Biochemist: Let's start with the two sequences, numbered straight along each chain. The target is holo-[acyl-carrier-protein] synthase from Pseudomonadota: MIIGLGSDICNIRRVEKAYERFGGRFLARCFGAEERRELDAIGGDKARFTASLAKRFAAKEAFVKALGTGFAHGISWAEIEVVHLPGGRPAFRVSGQAEAVLRKIIPASRLWLSLSDDYPLAQAVVIIESC
The starting binder is a nanobody: QVQLAETGGGLVQPGGARTLSCAASESIFSFHDIGWYRQAPGKPRELVAEILPNGRTFYGDSLKGRFTISRDNAANTVNLQMNNLAPEDTALYYCNALRIRNHDFNEYWGQGTQVTVSS

In silico complex, binder last:
Amino acid sequence: MIIGLGSDICNIRRVEKAYERFGGRFLARCFGAEERRELDAIGGDKARFTASLAKRFAAKEAFVKALGTGFAHGISWAEIEVVHLPGGRPAFRVSGQAEAVLRKIIPASRLWLSLSDDYPLAQAVVIIESC
Amino acid sequence: QVQLAETGGGLVQPGGARTLSCAASESIFSFHDIGWYRQAPGKPRELVAEILPNGRTFYGDSLKGRFTISRDNAANTVNLQMNNLAPEDTALYYCNALRIRNHDFNEYWGQGTQVTVSS
């Protein structure tokens, strides 16, 4: 049973400006360790890097919309990680307070994630499904 | 309009202690991550400590547990307790407030307060 649906559209230019202004603080606050490893692997391709930042940012927004709480109860951006499975499919890795809030609302769930970008826009759609 | 006001700087002897205080407006105190940065002459500004509205804390790597950040909800202040101060801790200390919300980034800086550790 679908128990939550969220979507978000993110302007890549705004996320790029945040990164230019706040640098590593932005990355450390908004992206988890596994996400930062994936971002580092992109290397010097600035367009792919900034699109990836924006898609991940949109995914986290879409997730908290699907959850229905927003970034309440001490949930951190970095606790809602976007990772890529073998074959390149995006998926969530949720930890810390974000995981605790999710488990409190839905003891057993599946998370579905789809990402897209067409400059200057990035989009994410999230479905929370009860097991 | 002044959004953040630092107090508590001054001259201190090596091995001494000092508490810096950052007074914030009620709205900033309630919704922003508030922290302390420092900048020694000729060096880049570095994170000292940061505390989130929910009380979670983050510390810069070089502090070796000598500094403690806390919130005083009654006074709307964020305090930095500095212990066992050394000459390398001499710097201009800045309060910073940052809020990240729905594609919106809101940041304030204080004017800074000087801490000088005499050799």
């Amino acid at each position: 049973m679908i128990i939550g649906l969220g979507s978000d559209i993110c302007n890549i230019r705004r996320v790029e400006k945040a990164y230019e202004r706040f640098g590593g603080r932005f990355l450390a606050r908004c992206f988890g360790a596994e996400e930062r490893r994936e971002l580092d692997a992109i290397g010097g391709d600035k367009a792919r890097f900034t699109a990836s930042l924006a898609k991940r940012f949109a995914a986290k927004e879409a997730f908290v919309k699907a959850l229905g709480t927003g970034f309440a109860h001490g949930i951190s951006w970095a606790e809602i990680e976007v990772v890529h499975l073998p074959g390149g499919r995006p998926a969530f890795r949720v930890s810390g307070q974000a995981e605790a809030v999710l488990r409190k609302i839905i003891p057993a769930s599946r998370l579905w994630l789809s990402l897209s970008d067409d400059y200057p826009l990035a989009q994410a759609v999230v479905i929370i499904e009860s097991c | 309009q002044v959004q953040l006001a630092e107090t508590g700087g001054g001259l201190v002897q090596p091995g001494g202690a000092r508490t810096l205080s950052c007074a914030a407006s009620e709205s900033i105190f309630s919704f922003h991550d508030i922290g302390w940065y420092r900048q020694a002459p000729g060096k880049p500004r570095e994170l000292v400590a940061e505390i989130l509205p929910n009380g979670r804390t983050f510390y810069g790597d070089s502090l070796k547990g000598r500094f403690t950040i806390s919130r005083d909800n009654a006074a709307n202040t964020v305090n930095l307790q500095m212990n066992n101060l050394a000459p390398e801790d001499t710097a201009l200390y800045y309060c910073n407030a940052l809020r990240i919300r729905n594609h919106d980034f809101n940041e304030y800086w204080g004017q800074g307060t000087q801490v000088t550790v005499s050799s």
Which part of the target are we looking at?

Structural biologist: A surface built mostly from helices. It carries several arginines (Arg14, Arg21, Arg25, Arg29) with greasy residues among them: Ala18, Phe22, Phe26 and Phe57. Beside these lie a strand, Asp8 to Cys10, and a loop running from Phe71 through Gly74 to Ser76, with Trp77 and Glu79 just beyond. Everything we discuss, structures and binding effects alike, is calculated; nobody has measured it. For the starting binder, the predictions don't settle on any one way of docking.

Biochemist: Please excuse the basic question, but what do three mutations together do to affinity for the target: aspartic acid in place of Leu52 in CDR2, and, in CDR3, tyrosine in place of Leu98 and valine in place of His103?

Structural biologist: They leave it about where it was, by prediction, so the starting design remains the best design so far. Without a settled pose before or after, I can't name any contact gained or lost. The three changes might each be neutral, or they might offset one another.

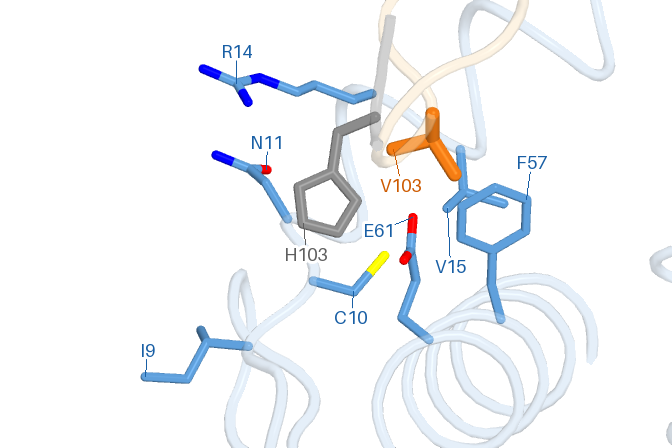
Valine in place of the binder's His103, near target residues Asp8's neighbours Ile9 and Cys10, with Arg14 and Phe57; old side chain gray, new one orange, target residues blue. Throughout, dashed lines are the polar contacts of just the one model drawn; the text goes by what most predictions agree on, which may be fewer bonds.

Biochemist: Tell me whether tyrosine in place of Phe58, at the end of CDR2, leaves the binder binding the target better or worse than the best design so far.

Structural biologist: Neither; predicted binding looks about equal, and the starting design is kept. The mutation adds a hydroxyl to an aromatic ring, which is a small change. Again there is no dependable pose to show what either side chain touches.

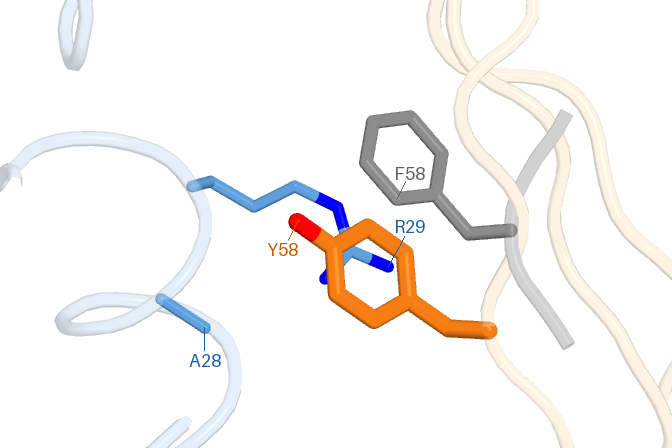
Tyrosine in place of the binder's Phe58, with the target's Ala28 and Arg29.

Biochemist: How's binding affected by arginine in place of Leu98, early in CDR3?

Structural biologist: Negatively, according to the predictions, so this variant is dropped. The contacts can't tell us why, because neither version docks in a settled way. My inference is about charge: a greasy side chain becomes a positive one, and this face of the target already has plenty of arginines to repel it.

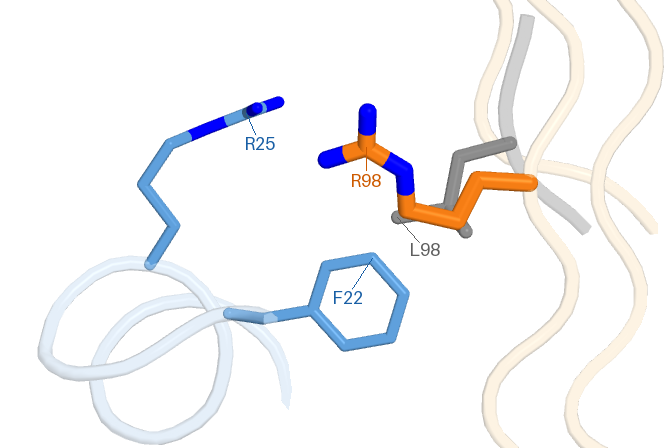
Arginine in place of the binder's Leu98, with the target's Phe22 and Arg25.

Biochemist: How would you characterise the impact of histidine in place of Ile100, in the middle of CDR3, on the bound state?

Structural biologist: It is destabilised, as modelled, and Ile100 stays. There is still no reliable pose to compare. Histidine is more polar than isoleucine, so it may be less at home against the greasy part of the site.

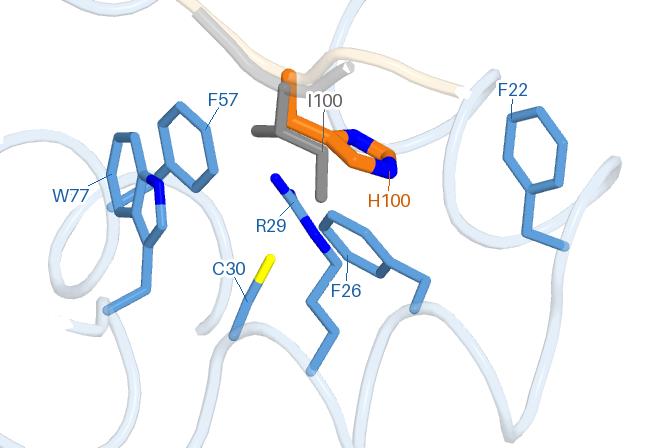
Histidine in place of the binder's Ile100, with the target's Phe22, Phe26, Phe57 and Trp77.

Biochemist: Which direction does the affinity for the target move with lysine in place of Asp33 in CDR1, proline in place of Arg101 and aspartic acid in place of Glu107, the last two in CDR3?

Structural biologist: Downward, by prediction, and none of the three is carried forward. No contacts can be read with confidence here. Lysine swaps a negative charge for a positive one opposite an arginine-rich surface, which could plausibly hurt, but the three mutations came together and the blame can't be divided.

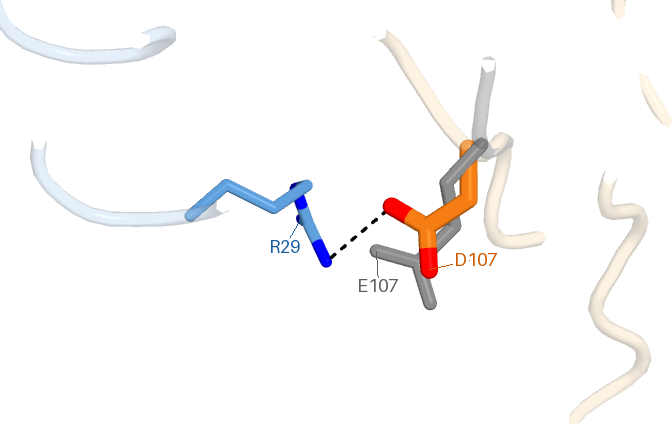
Aspartic acid in place of the binder's Glu107, with the target's Arg29; the old binder is laid onto the new pose.

Biochemist: Back to position 33 on its own. What does tyrosine in place of Asp33 do to affinity for the target?

Structural biologist: It raises it, and by a large margin, in the predictions. This variant becomes the best design so far. Asp33 had no dependable contacts, whereas Tyr33 rests against the target's Arg25 and Arg29. An acid might seem the natural partner for arginines, yet the tyrosine does far better. A likely reason is that its broad aromatic ring can cover the long arginine side chains.

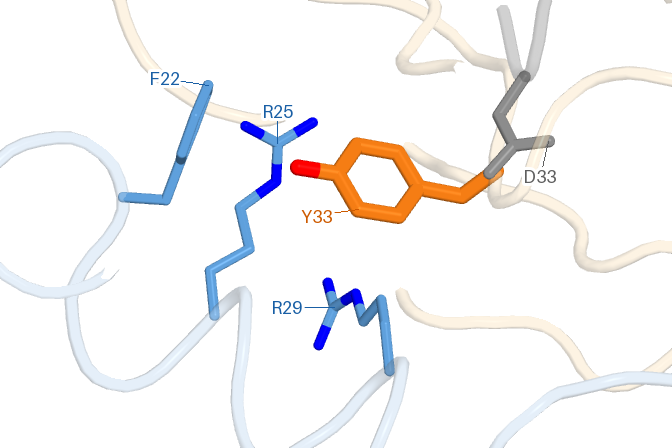
Tyrosine in place of the binder's Asp33, with the target's Phe22, Arg25 and Arg29.

Biochemist: With Tyr33 in place, is the binder better or worse than the best design so far when tryptophan replaces Phe29 in CDR1, valine replaces Phe105 and leucine replaces Glu107, both in CDR3?

Structural biologist: Worse, by prediction, so all three are dropped. Phe29 makes only light contact with Phe71, Ala72 and Gly74 of the target, and Trp29 sits more firmly on Gly74. Val105 still reaches Ala18, Phe22 and Phe57 but loses Phe26. Leu107 keeps Phe22 but gives up Glu107's salt bridge with Arg21. Losing that charge pair is a plausible cost, though this variant can't separate it from the smaller side chain at 105.

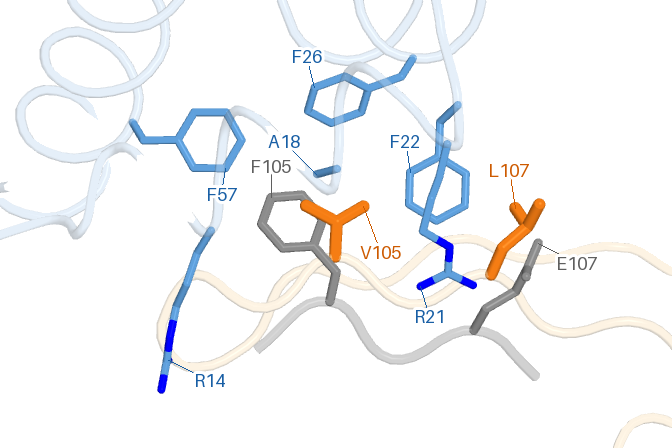
Valine in place of the binder's Phe105 and leucine in place of Glu107, with the target's Ala18, Arg21, Phe22, Phe26 and Phe57.

Biochemist: How's binding affected by aspartic acid in place of Glu50 in CDR2, together with isoleucine in place of Phe105?

Structural biologist: Positively, the predictions say, and both mutations are carried forward. The contacts don't really explain it. Glu50 has salt bridges with the target's Arg25 and Arg29; Asp50 keeps only the one with Arg29, while also packing against it. Ile105 holds on to Ala18 and Phe22 but loses Phe26 and Phe57. Elsewhere, the binder's Ile100 gains Phe26 and His103 loses its packing on Phe57. On paper that is no clear gain, and we can't say which mutation helps.

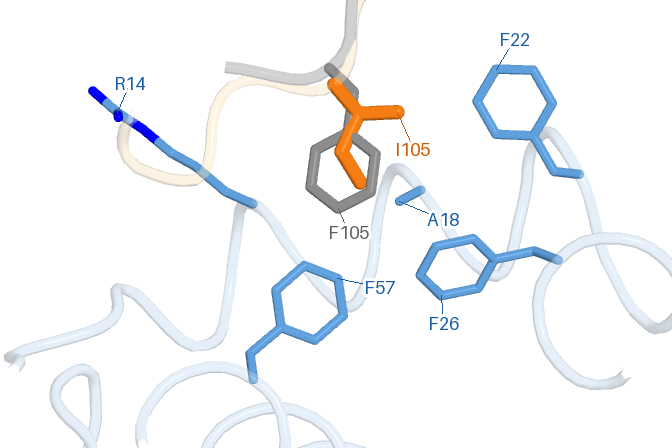
Isoleucine in place of the binder's Phe105, with the target's Ala18, Phe22, Phe26 and Phe57.

Biochemist: How would you characterise the impact on the bound state of lysine in place of Phe29, tryptophan in place of Tyr33 and phenylalanine in place of Ile105?

Structural biologist: It is stabilised, by prediction, and this variant becomes the best design so far. Trp33 keeps Arg29 and adds Phe22 and Phe26. Phe105, back again, recovers Phe26 and Phe57 alongside Ala18 and Phe22. Lys29 merely grazes Phe71 and Gly74, where Phe29 had packed on Gly74. There are losses too: Ile100 leaves Phe26, and His103 gives up a hydrogen bond to Ile9's backbone while regaining Phe57. The larger aromatic surface at 33 and 105 probably helps, but the mutations aren't tested apart.

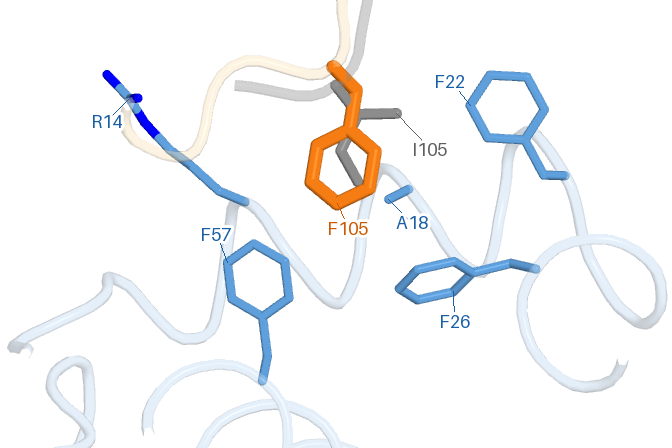
Phenylalanine in place of the binder's Ile105, with the target's Ala18, Phe22, Phe26 and Phe57.

Biochemist: Which direction does the affinity for the target move with aspartic acid in place of Asn54 in CDR2 and glutamic acid in place of Phe105?

Structural biologist: Downward, and steeply, in the predictions; both are rejected. Asn54 hydrogen-bonds to the target's Ser76 and Glu79 and pairs backbone to backbone with Gly74. Asp54 keeps Ser76 but loses the others, and its negative charge now sits near Glu79's. Glu105 has no steady contact at all, where Phe105 touched four residues. Putting a charge in a greasy pocket is a likely cost, but so is the clash of charges at 54.

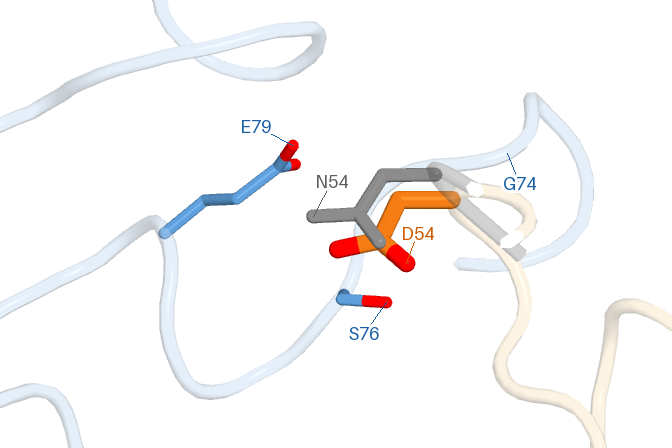
Aspartic acid in place of the binder's Asn54, with the target's Gly74, Ser76 and Glu79.

Biochemist: What do leucine in place of Pro53 and leucine in place of Phe58, both in CDR2, do to affinity for the target?

Structural biologist: They reduce it greatly, by prediction, so Pro53 and Phe58 stay. Pro53 packs on the target's Gly74; Leu53 only skims Gly74 and Ile75. Leu58 keeps Arg29 but loses Ala28. Trp33 also lets go of Phe22 and Phe26, and Asn54 loses its backbone pairing with Gly74. The weakened hold on the Gly74 loop may matter, but the two leucines can't be judged separately.

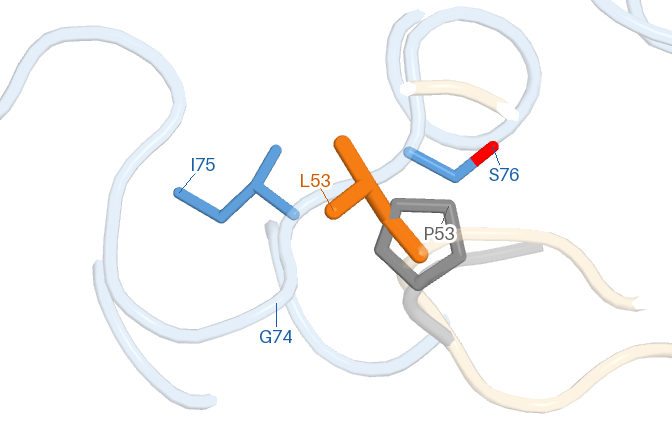
Leucine in place of the binder's Pro53, with the target's Gly74, Ile75 and Ser76.

Biochemist: Is the binder better or worse than the best design so far with aspartic acid in place of His32 in CDR1 and valine in place of Pro53?

Structural biologist: Neither; the two are predicted to bind about equally, and the best design so far is unchanged. Val53 still packs on Gly74, as Pro53 does. Asp32 trades His32's packing on Trp77 for a hydrogen bond to it. Trp33 again loses Phe22 and Phe26, picking up Cys30, and Asp50 loses its packing on Arg29. So that shift of Trp33 needn't be ruinous by itself.

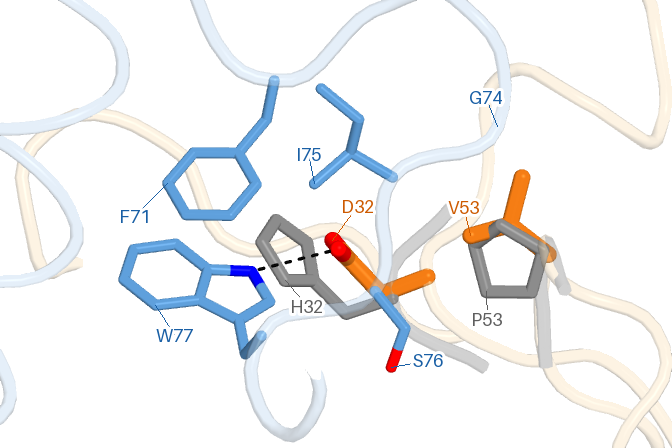
Valine in place of the binder's Pro53 and aspartic acid in place of His32, with the target's Gly74, Ile75 and Trp77.

Biochemist: How's binding affected by phenylalanine in place of Leu98?

Structural biologist: It isn't, really, as far as the predictions can tell, so Leu98 is kept. Both side chains pack on the target's Phe22, and both are greasy, which fits the even result. Around them, Phe105 exchanges Phe22 for Arg14 and Val15, and a backbone hydrogen bond to Arg14 passes from Asn102 to His103.

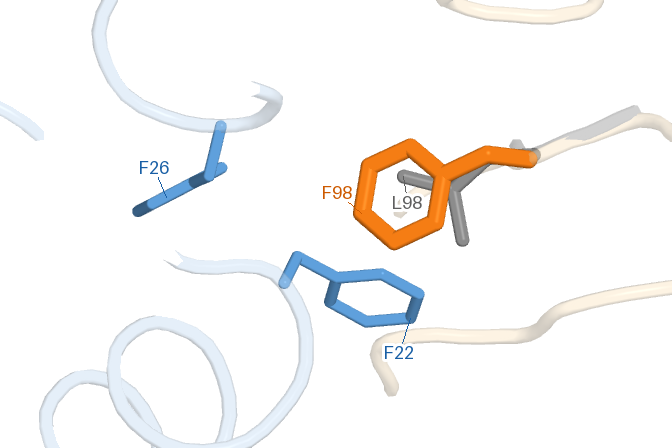
Phenylalanine in place of the binder's Leu98, with the target's Phe22 and Phe26.

Biochemist: How would you characterise the impact on the bound state of tryptophan in place of Leu52 and tyrosine in place of Phe58?

Structural biologist: It is strongly destabilised, by prediction, and neither is carried forward. Trp52 still packs on Arg29, as Leu52 does. Tyr58 swaps Ala28 and Arg29 for Arg25. Nearby, Asp50 no longer packs on Arg29, Pro53 leaves Gly74, and Asn54 loses its backbone pairing there. The bulk of tryptophan may be pushing CDR2 out of place. Tyr58 alone was neutral in the starting design, but that design had no settled pose, so this doesn't clear it.

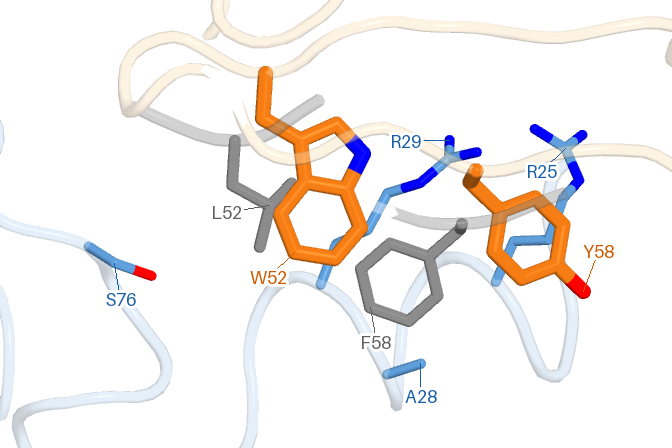
Tryptophan in place of the binder's Leu52 and tyrosine in place of Phe58, with the target's Arg25, Ala28 and Arg29.

Biochemist: Which direction does the affinity for the target move with phenylalanine in place of His103 and tyrosine in place of Phe105?

Structural biologist: Downward, by prediction, so both are dropped. Phe103 packs on Asp8, Cys10 and Phe57 as His103 does, and adds Ile9 and a backbone hydrogen bond to Arg14, but it loses the histidine's hydrogen bond to Asp8. Tyr105 keeps only Ala18 of Phe105's four partners. The extra hydroxyl may be unwelcome in that greasy pocket, though the lost bond at 103 could contribute.

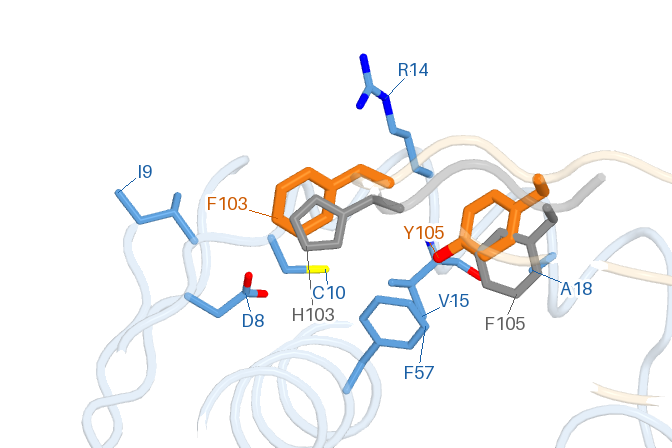
Phenylalanine in place of the binder's His103 and tyrosine in place of Phe105, with the target's Asp8, Cys10, Arg14, Ala18 and Phe57.

Biochemist: So which design stands at the end?

Structural biologist: The one with Lys29, Trp33 and Asp50, and Phe105 as in the starting binder. It is predicted to bind far better than the start, in a pose the predictions now hold with confidence: QVQLAETGGGLVQPGGARTLSCAASESIKSFHWIGWYRQAPGKPRELVADILPNGRTFYGDSLKGRFTISRDNAANTVNLQMNNLAPEDTALYYCNALRIRNHDFNEYWGQGTQVTVSS

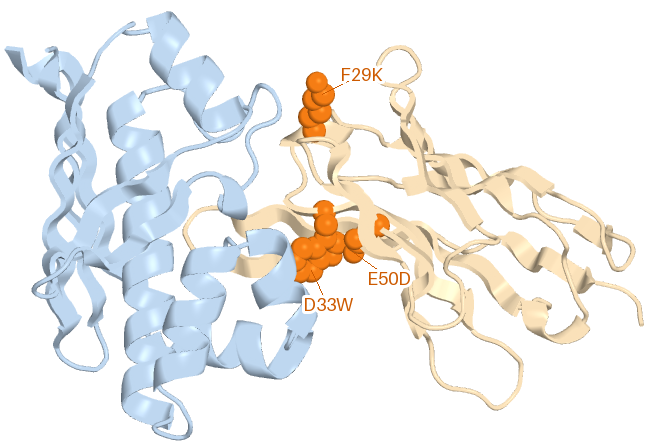
The whole final complex, target pale blue and binder pale orange, with the side chains that differ from the start shown as orange spheres.

Biochemist: What does this target want from a binder, then?

Structural biologist: The predictions favor a large aromatic at 33, lying over Arg29 and the neighbouring phenylalanines. That is the best-supported lesson, since tyrosine there was tested alone. In CDR3, they favor greasy side chains at 98 and 100: leucine and phenylalanine are about equal at 98, while arginine at 98 and histidine at 100 each did worse alone. Phenylalanine looks the best fit at 105, among Ala18, Phe22, Phe26 and Phe57, but it was always changed alongside something else, and isoleucine once appeared in an improved pair.

Around that core, acids suit the arginines: Asp50 with Arg29, Glu107 with Arg21, and Asp104 with Arg14, though 104 was never varied. His103 offers both packing and a hydrogen bond to Asp8. In CDR2, keep a small, snug residue at 53, where proline or valine can sit on Gly74, and a neutral, polar asparagine at 54 for Ser76 and Glu79. Leu52 and Phe58 are best left alone, though the evidence comes from paired changes. Positions 29 and 32 seem more forgiving.

What to avoid is added positive charge facing the arginines, negative charge beside Glu79, and charged or polar groups in the phenylalanine pocket.